Antibody Fv design against a bacterial arsenate reductase, one mutation at a time

The target is an arsenate reductase from Gammaproteobacteria, an enzyme of the family that reduces arsenate to arsenite. The sequence used may be only one domain of the protein.

Target sequence: MSLRVHGIQSCDTCRKARKWLVDAGLEHQWIELRESRPSRADVERWLDAVGPDVLVNRRSTTWRSLPEADRPGVESPGVVDLLVQHPTLIKRPLFERDGEFRAGFGDAQRRWLLEG

The site is formed by helical stretches around Arg40 to Asp53 and Pro77 to Leu82, with a loop from Glu68 to Ser76 between the two. It is rich in acids (Glu44, Asp48, Asp53, Asp70, Glu75, Asp81), with Arg40 and Arg45 as basic spots and Pro72 and Pro77 as greasy ones.

The binder is an antibody Fv, with heavy chain HC and light chain LC, each numbered sequentially from its first residue. Every structure and binding effect described here is a computed estimate that only experiments could confirm.

Starting sequence: VH: EVQLQQSGPELVQPGASVKISCKTSGYSFPFNYMHWVKQSHGKSLEWIGGIWRNSGKTSYKQSFKDKATLTVDKSSSTAYMELNSLTSEDSAVYYCATISTYYWGQGTLVTVSA VL: DILLTQSPAILSVSPGERVSFSCRASQSISSYLHWFQQRINGSPRLLIEYASVLASGIPSRFSGSGSGTDFTLTINSVESEDIADYYCQQALSSVLTFGSGTKLEIK

Predicted starting complex, target first:
Amino acid sequence: MSLRVHGIQSCDTCRKARKWLVDAGLEHQWIELRESRPSRADVERWLDAVGPDVLVNRRSTTWRSLPEADRPGVESPGVVDLLVQHPTLIKRPLFERDGEFRAGFGDAQRRWLLEG
Amino acid sequence: EVQLQQSGPELVQPGASVKISCKTSGYSFPFNYMHWVKQSHGKSLEWIGGIWRNSGKTSYKQSFKDKATLTVDKSSSTAYMELNSLTSEDSAVYYCATISTYYWGQGTLVTVSA
Amino acid sequence: DILLTQSPAILSVSPGERVSFSCRASQSISSYLHWFQQRINGSPRLLIEYASVLASGIPSRFSGSGSGTDFTLTINSVESEDIADYYCQQALSSVLTFGSGTKLEIK
């Protein structure tokens, strides 16, 4: 039981991914980002694994509500604390299996999920 | 437990370069992001920059872009900072630190002799 | 860069007294402020994260409060081991900055 899925229950992509996992018979642990807020160590590990350009969801309402002058560069250390304090900025779903991570839910992620 | 071990103190001449190492020890996993901080005698802490372990991507405070070069050796879990063209203004204690857990190294004293 | 102004530069108190450290940011940083302790010849140590959350292993006599631009670190009953310099650090911007520090002395 090594697959973890980090996401937000109200997110359409997360709901599609969860349904797809169930239909494919893939067991997983759901982790609700708004309730199980990630640690700085978690976020740092995720950023190192998938990159800040992938992990930071600039389309979110939270991102757009931040003053532009107060947004850290996504490659700077300030982004770690930003994502800890605003988990809705984290690209979701975020899949975790055996120390590997994939963000989003497209063909590449579905292929990777089926290989394990 | 994660421990950050820095290389020992350096006494160097003006114009020289120095390379400071910072590595994890024990059974802990390697760092994911390491940043570096300067503390001049009697002065506050100043962020220099940081580096991602996997990609080797760096970010620098503008004033340090031409002074410091950050690198990482993933296999030994060691981060490095090289300071070039040293002057007396570079005499300081230099710390490495993880941002996620805020573990700090013991500091490396760099003294640039007159 | 976001400027952090700490006051006073030196606090001198007796053991058992309550003491407060002030940190003021040049612009709102919400709650993205951390507090560090640095004992003589030591490395900085995290005390408070996100303005008010006590870091792991830190005694409960330490607490933090504030948001926006005005922040306070409090030691409810000062002990001799608390002799140190105290720094605030903002964590909002892409360039991390520290306050100038407040030195705590015990009379």
């Amino acid at each position: 039981m090594s697959l973890r899925v980090h996401g937000i229950q109200s997110c359409d992509t997360c709901r599609k991914a969860r349904k797809w996992l169930v239909d494919a018979g893939l067991e997983h642990q759901w982790i609700e980002l708004r309730e199980s807020r990630p640690s700085r160590a978690d976020v740092e590990r995720w950023l190192d694994a998938v990159g800040p350009d992938v992990l930071v969801n600039r389309r979110s309402t939270t991102w757009r509500s931040l003053p532009e002058a107060d947004r850290p560069g996504v490659e700077s250390p300030g982004v770690v604390d930003l994502l800890v304090q605003h988990p809705t900025l984290i690209k979701r779903p975020l899949f975790e299996r055996d120390g590997e991570f994939r963000a989003g839910f497209g063909d590449a992620q579905r292929r990777w999920l089926l290989e394990g | 437990e994660v421990q950050l071990q820095q290389s020992g103190p350096e006494l160097v001449q003006p114009g020289a370069s120095v390379k400071i190492s910072c590595k994890t020890s024990g059974y802990s996993f390697p760092f994911n992001y390491m940043h570096w901080v300067k503390q001049s005698h009697g002065k506050s802490l100043e962020w220099i920059g940081g580096i991602w372990r996997n990609s080797g991507k760096t970010s620098y405070k503008q004033s340090f872009k031409d002074k410091a070069t950050l690198t990482v050796d993933k296999s030994s879990s060691t981060a490095y900072m090289e300071l070039n063209s040293l002057t007396s203004e570079d005499s300081a204690v230099y710390y490495c630190a993880t941002i996620s857990t805020y573990y700090w190294g013991q500091g490396t004293l760099v003294t640039v002799s007159a | 860069d976001i400027l952090l102004t700490q006051s006073p530069a030196i606090l001198s108190v007796s053991p058992g007294e309550r003491v407060s450290f002030s940190c003021r940011a040049s612009q709102s940083i919400s709650s993205y402020l951390h507090w560090f302790q640095q004992r003589i010849n030591g490395s900085p140590r995290l005390l408070i994260e996100y303005a008010s959350v006590l870091a792991s292993g830190i005694p409960s006599r330490f607490s933090g409060s504030g948001s926006g631009t005005d922040f306070t670190l409090t030691i409810n009953s000062v002990e001799s081991e608390d002799i140190a310099d105290y720094y605030c650090q903002q964590a909002l911007s892409s360039v991390l900055t520290f306050g100038s520090g407040t030195k705590l002395e015990i009379k």

In the starting model, HC Lys57 formed a salt bridge with the target's Glu75, LC Glu49 formed one with the target's Arg40, and several HC and LC side chains packed around the target's Pro77. Each mutation below was made on the working design, meaning the best one at that point.

The first design changed HC isoleucine 99 to glutamate, in CDR-H3. It was far inferior by the score, and the working design stayed as it was. Ile99 had packed on the target's Pro77, and its backbone hydrogen-bonded to Arg40. The mutant gave no trustworthy model, so its contacts can't be read. A negative charge probably suits this acidic site poorly.

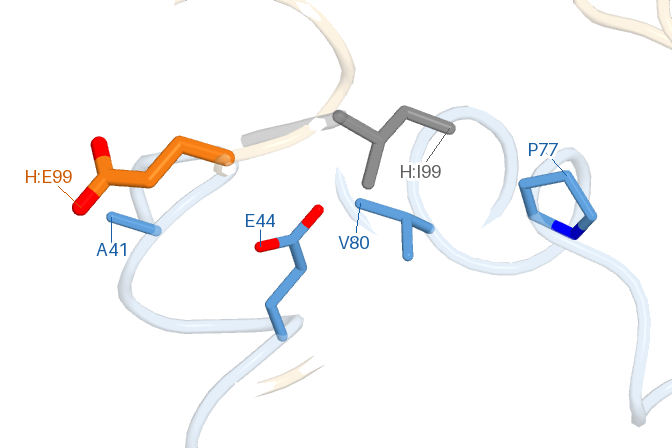
HC isoleucine 99 to glutamate, with the old side chain in gray, the new one in orange and the target's Ala41, Glu44, Pro77 and Val80 in blue. In every panel, a dashed line is a polar contact in that particular model; the description keeps to bonds found in a majority of the models.

Next came HC tyrosine 33 to threonine, in CDR-H1. Predicted binding was reduced, so the mutation was dropped. Tyr33 had packed on the target's Glu44 and Pro77. Thr33 still touched Glu44 and added a hydrogen bond to it, but lost Pro77. The likely cost was the broad aromatic surface.

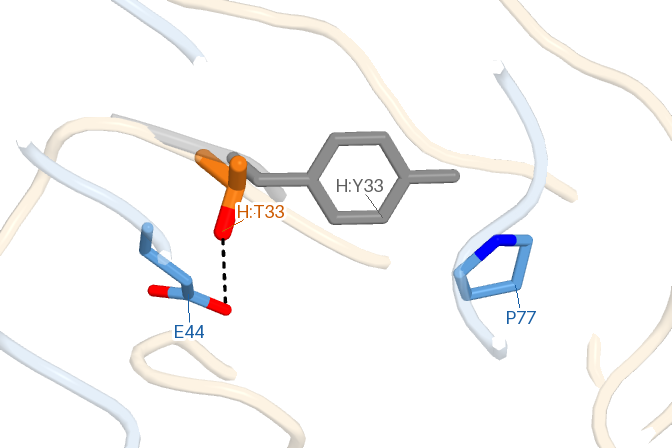
HC tyrosine 33 to threonine, with the target's Glu44 and Pro77.

In CDR-L2, LC tyrosine 50 was mutated to glycine. Predicted binding was essentially unchanged, and the tyrosine was kept. That is surprising on contacts alone: Tyr50 had hydrogen-bonded to the target's Arg40 and Asp81 and packed on both, as well as on Val84 and Gln85, while Gly50 kept only a marginal touch on Gln85. The contacts don't explain why so little was lost.

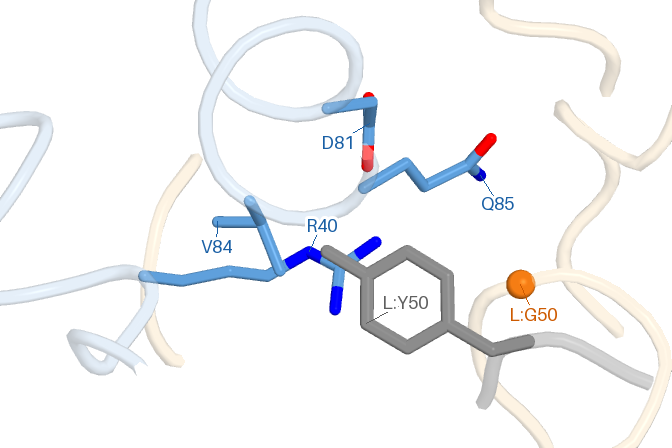
LC tyrosine 50 to glycine, with the target's Arg40, Asp81, Val84 and Gln85.

HC position 33 was then tried again, as tyrosine 33 to isoleucine. This was expected to hurt binding badly, and the working design stood. The model was too uncertain to show what replaced the tyrosine's packing on the target's Glu44 and Pro77. Isoleucine is greasy but has neither ring nor hydroxyl, and threonine, also without a ring, had lost ground too. An aromatic residue seems to matter here.

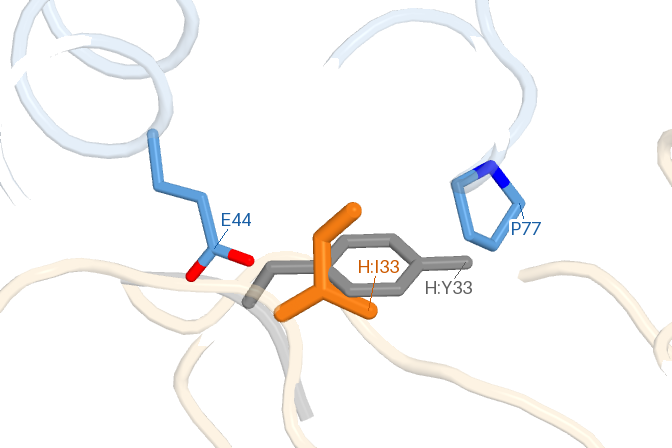
HC tyrosine 33 to isoleucine, with the target's Glu44 and Pro77.

The next design carried LC alanine 91 to isoleucine, in CDR-L3. It was far superior by the score and became the working design. Ala91 had packed on the target's Asp81; after the mutation the whole pose shifted, and the backbone of Ile91 hydrogen-bonded to Ser76. LC Ser30 gained packing on Ala69 and a hydrogen bond to Asp70, while HC Tyr33 and Trp47 lost their contacts with Pro77. The larger greasy side chain may favor the new pose, though the contacts alone can't prove it.

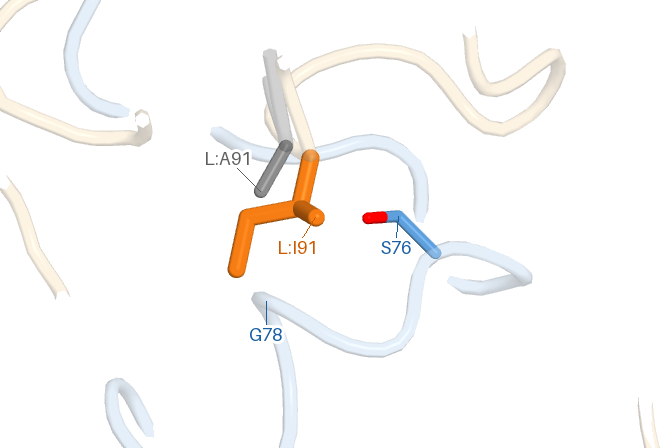
LC alanine 91 to isoleucine, the old binder laid onto the new pose, with the target's Ser76 and Gly78.

On that design, HC tyrosine 102 was changed to glutamine, in CDR-H3. The score hardly moved, and the tyrosine stayed. In the new pose Tyr102 only grazed the target's Arg40, and Gln102 had no steady contact. Hydrogen bonds from HC Trp52, HC Ser100 and LC Ser94 also disappeared from the model, without a visible penalty.

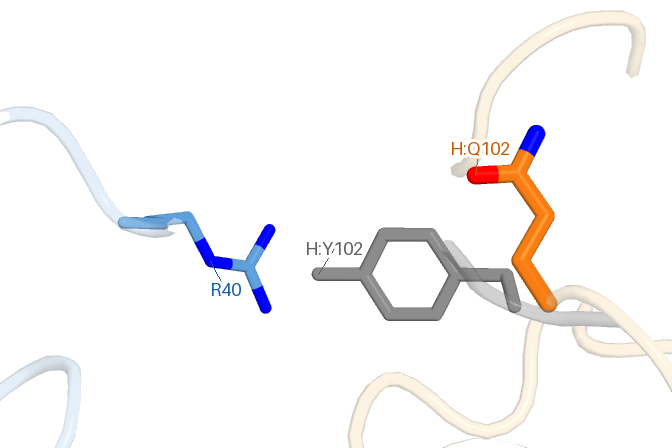
HC tyrosine 102 to glutamine, with the target's Arg40.

LC serine 28 to threonine, in CDR-L1, left predicted binding unchanged and was not adopted. Ser28 sat at the edge, just within reach of the target's Ala69. Thr28 packed on it more fully, but one extra methyl group at the rim probably adds little.

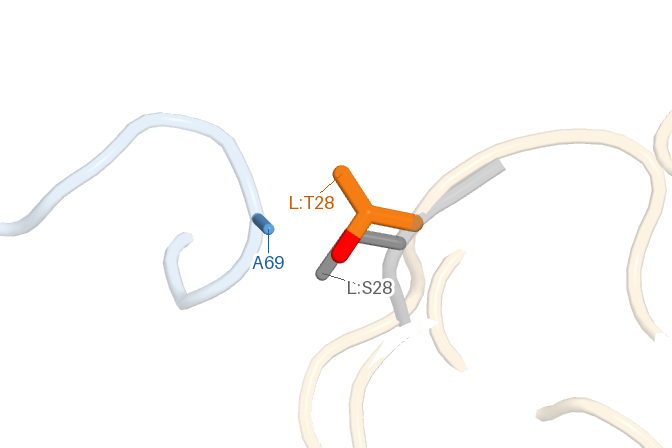
LC serine 28 to threonine, with the target's Ala69.

With LC serine 94 mutated to tyrosine, in CDR-L3, the design was inferior by the score and was set aside. Ser94 had packed on the target's Glu75 and hydrogen-bonded to its backbone. Tyr94 packed on Glu75 and Ser76 but lost that hydrogen bond, and HC Trp52 lost its own to Glu75. The small polar serine probably fits this loop better than a bulky ring.

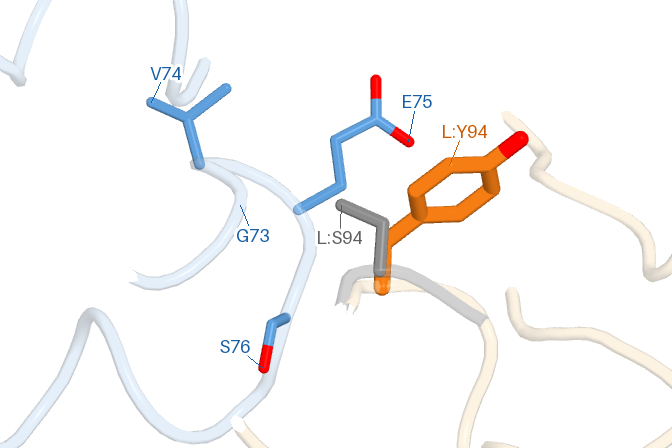
LC serine 94 to tyrosine, with the target's Gly73, Val74, Glu75 and Ser76.

HC lysine 57 to phenylalanine, in CDR-H2, was expected to hurt severely, so the lysine was retained. Lys57 had formed salt bridges with the target's Asp53 and Glu75. Phe57 packed on those two and on Pro52, but an uncharged ring can't pair with two acids, which probably explains the loss.

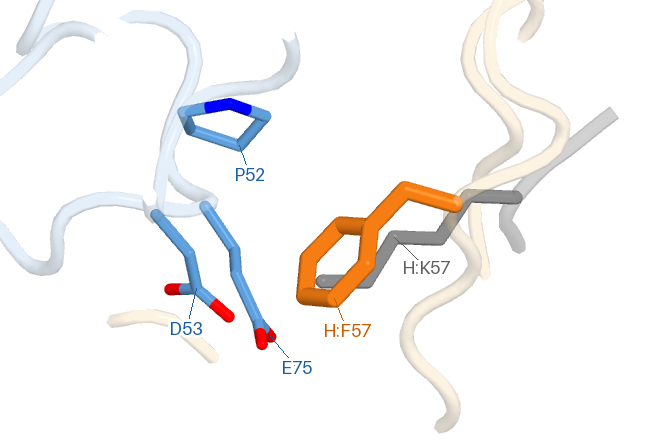
HC lysine 57 to phenylalanine, with the target's Pro52, Asp53 and Glu75.

Position 28 of LC came up again, as serine 28 to arginine. Predicted binding was no different, and serine remained. Arg28 made the same faint contact with the target's Ala69 as before. Despite the acids nearby, the model showed no salt bridge, so the added charge probably went unused.

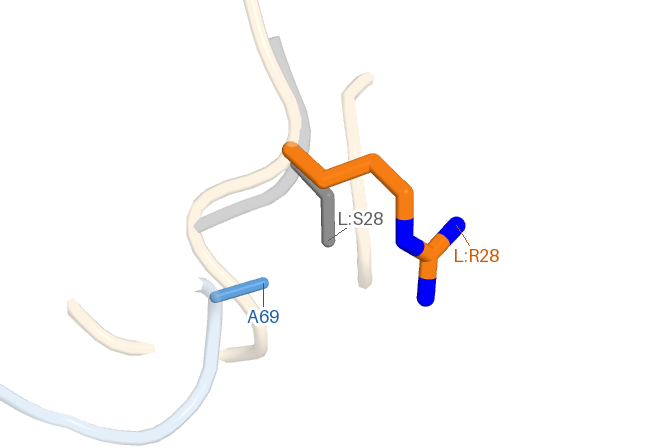
LC serine 28 to arginine, with the target's Ala69.

The design with LC leucine 96 mutated to asparagine, in CDR-L3, scored far below the working design, which was kept. Leu96 had packed on the target's Pro77, and Asn96 scarcely reached it. A smaller, polar side chain is likely a poor partner for proline, and a new hydrogen bond from the LC Leu92 backbone to Ser76 did not make up for it.

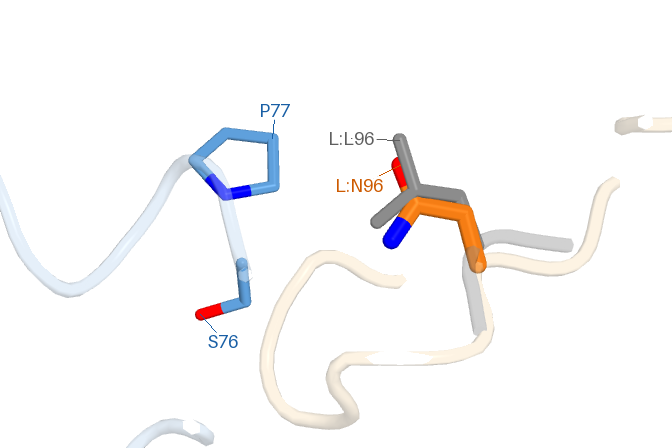
LC leucine 96 to asparagine, with the target's Ser76 and Pro77.

LC leucine 92 to isoleucine, also in CDR-L3, caused a large predicted loss and was rejected. Leu92 had packed on the target's Ala69 and Pro72 and paired backbone to backbone with Gly73. Ile92 kept Pro72 and touched Asp70, but lost Ala69 and the pairing with Gly73. The two side chains are equally greasy, so shape is the likelier cause.

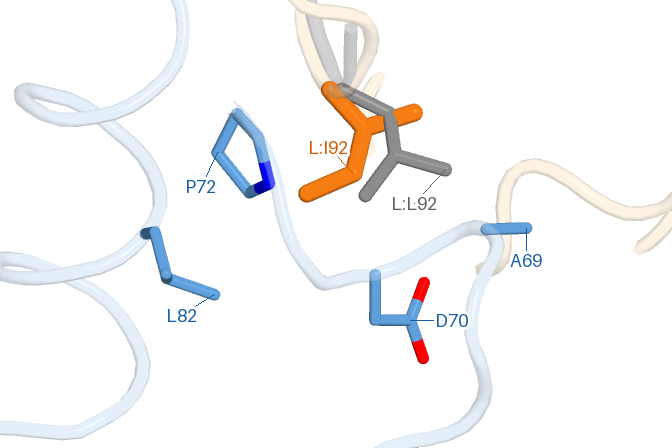
LC leucine 92 to isoleucine, the old binder laid onto the new pose, with the target's Ala69, Asp70, Pro72 and Leu82.

A milder swap, LC isoleucine 29 to valine in CDR-L1, made no real difference by the score, and isoleucine was kept. Both residues only brushed the target's Ala69, so trimming one carbon probably had little to disturb.

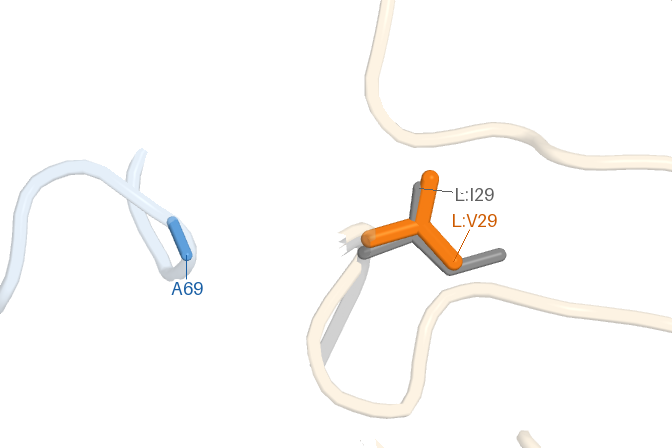
LC isoleucine 29 to valine, with the target's Ala69.

HC position 57 returned as lysine 57 to tyrosine. Predicted binding was again greatly reduced, and the lysine stayed. Tyr57 packed on the target's Pro52, Asp53 and Glu75, and even hydrogen-bonded to Glu75, yet both salt bridges were gone. As with phenylalanine, the missing positive charge is the simplest explanation.

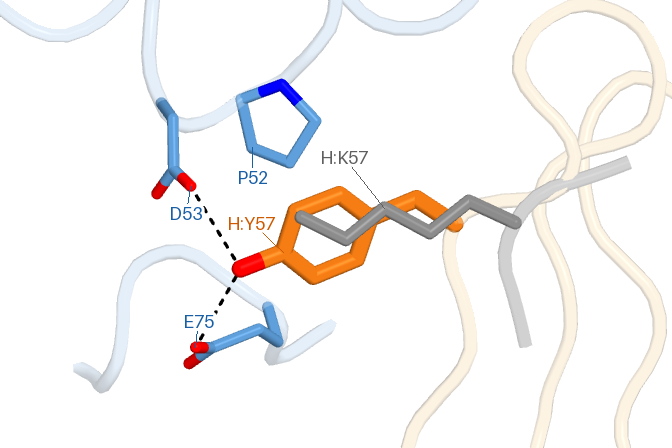
HC lysine 57 to tyrosine, with the target's Pro52, Asp53 and Glu75.

HC isoleucine 99 to histidine came next. It was superior by the score, a plain gain, and became the new working design. Ile99 had packed on the target's Pro77; the His99 side chain instead hydrogen-bonded to the backbone of Glu75. HC Trp52 and Ser59 gained contacts with Glu75 and HC Tyr102 packed on Arg40, while HC Ser100 lost its hydrogen bond to Glu44. A polar ring without glutamate's negative charge probably suits this spot.

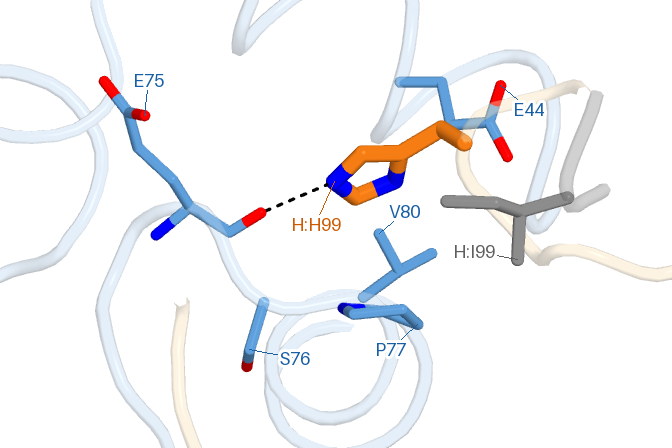
HC isoleucine 99 to histidine, with the target's Glu44, Glu75, Ser76, Pro77 and Val80.

HC tyrosine 102 was then mutated to threonine. The result was level with the working design, so nothing was carried forward. Tyr102 now packed on the target's Arg40 and hydrogen-bonded to it, and Thr102 lost both contacts. Glutamine had been neutral too, so this contact appears to contribute little.

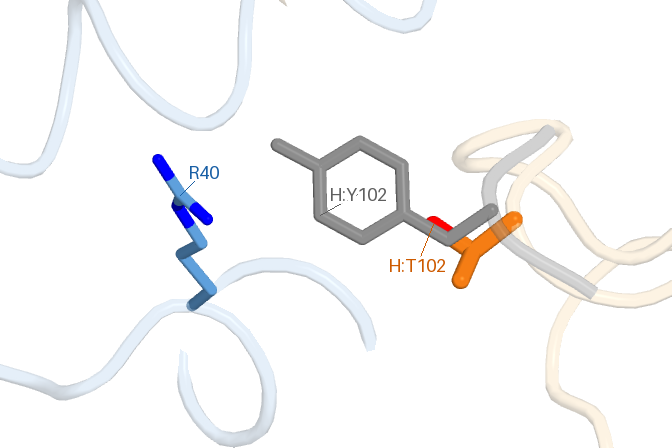
HC tyrosine 102 to threonine, with the target's Arg40.

Changing LC isoleucine 29 to phenylalanine was expected to hurt, and the mutation was discarded. Phe29 only grazed the target's Ala69 and Asp70, but the pose shifted and HC Trp52 lost its contacts with Pro52 and Glu75. The larger ring probably crowds this edge, where valine had been harmless.

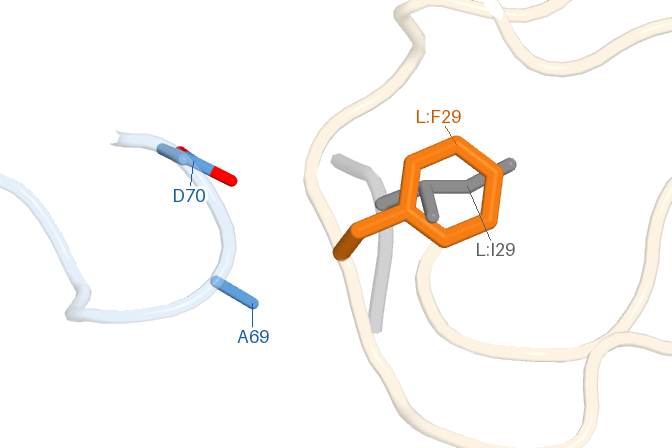
LC isoleucine 29 to phenylalanine, the old binder laid onto the new pose, with the target's Ala69 and Asp70.

Finally, LC valine 53 to asparagine, in CDR-L2, left the prediction where it was, and valine was kept. Neither residue had a steady contact with the target, which fits the lack of effect.

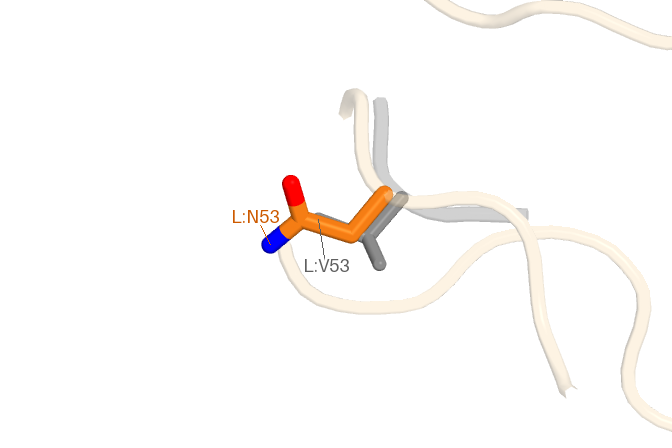
LC valine 53 to asparagine, with no target residue close enough to be drawn.

The best design therefore carries two mutations, LC alanine 91 to isoleucine and HC isoleucine 99 to histidine, and is predicted to bind far better than the start.

Final sequence: VH: EVQLQQSGPELVQPGASVKISCKTSGYSFPFNYMHWVKQSHGKSLEWIGGIWRNSGKTSYKQSFKDKATLTVDKSSSTAYMELNSLTSEDSAVYYCATHSTYYWGQGTLVTVSA VL: DILLTQSPAILSVSPGERVSFSCRASQSISSYLHWFQQRINGSPRLLIEYASVLASGIPSRFSGSGSGTDFTLTINSVESEDIADYYCQQILSSVLTFGSGTKLEIK

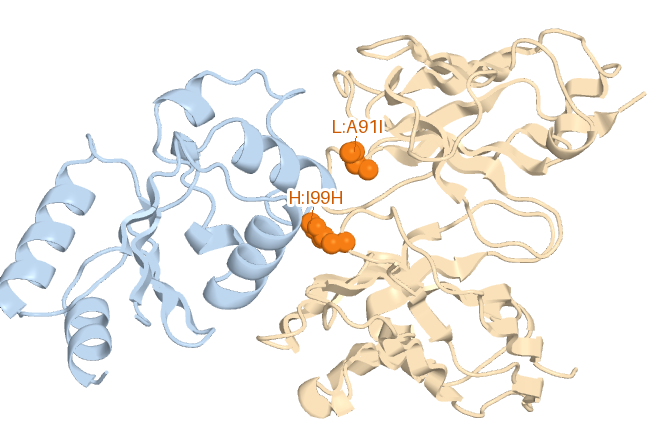
The whole final complex, target in pale blue and binder in pale orange, with the side chains that differ from the start as orange spheres.

What do the predictions favor against this target? Above all, a positive charge at HC 57, facing the target's Asp53 and Glu75: neither aromatic replacement made up for losing lysine. At LC 96 they favor a greasy side chain against Pro77, and at LC 92 leucine specifically, since even isoleucine scored far worse. LC 91 gained from isoleucine over alanine, although the shifted pose hides the exact reason. HC 99 favored histidine, and glutamate there is best avoided, though it was tested only in the starting pose. LC 94 did better with small, polar serine than with tyrosine. HC 33 favored tyrosine over threonine or isoleucine, but both were tried before the pose shifted and the tyrosine lost its packing, so that lesson is less certain now. LC 28, LC 53 and HC 102 tolerated every change tried, as did LC 50 with glycine in the starting pose, which leaves them open to changes made for other reasons. LC 29 accepted valine, but a bulky ring there is best avoided.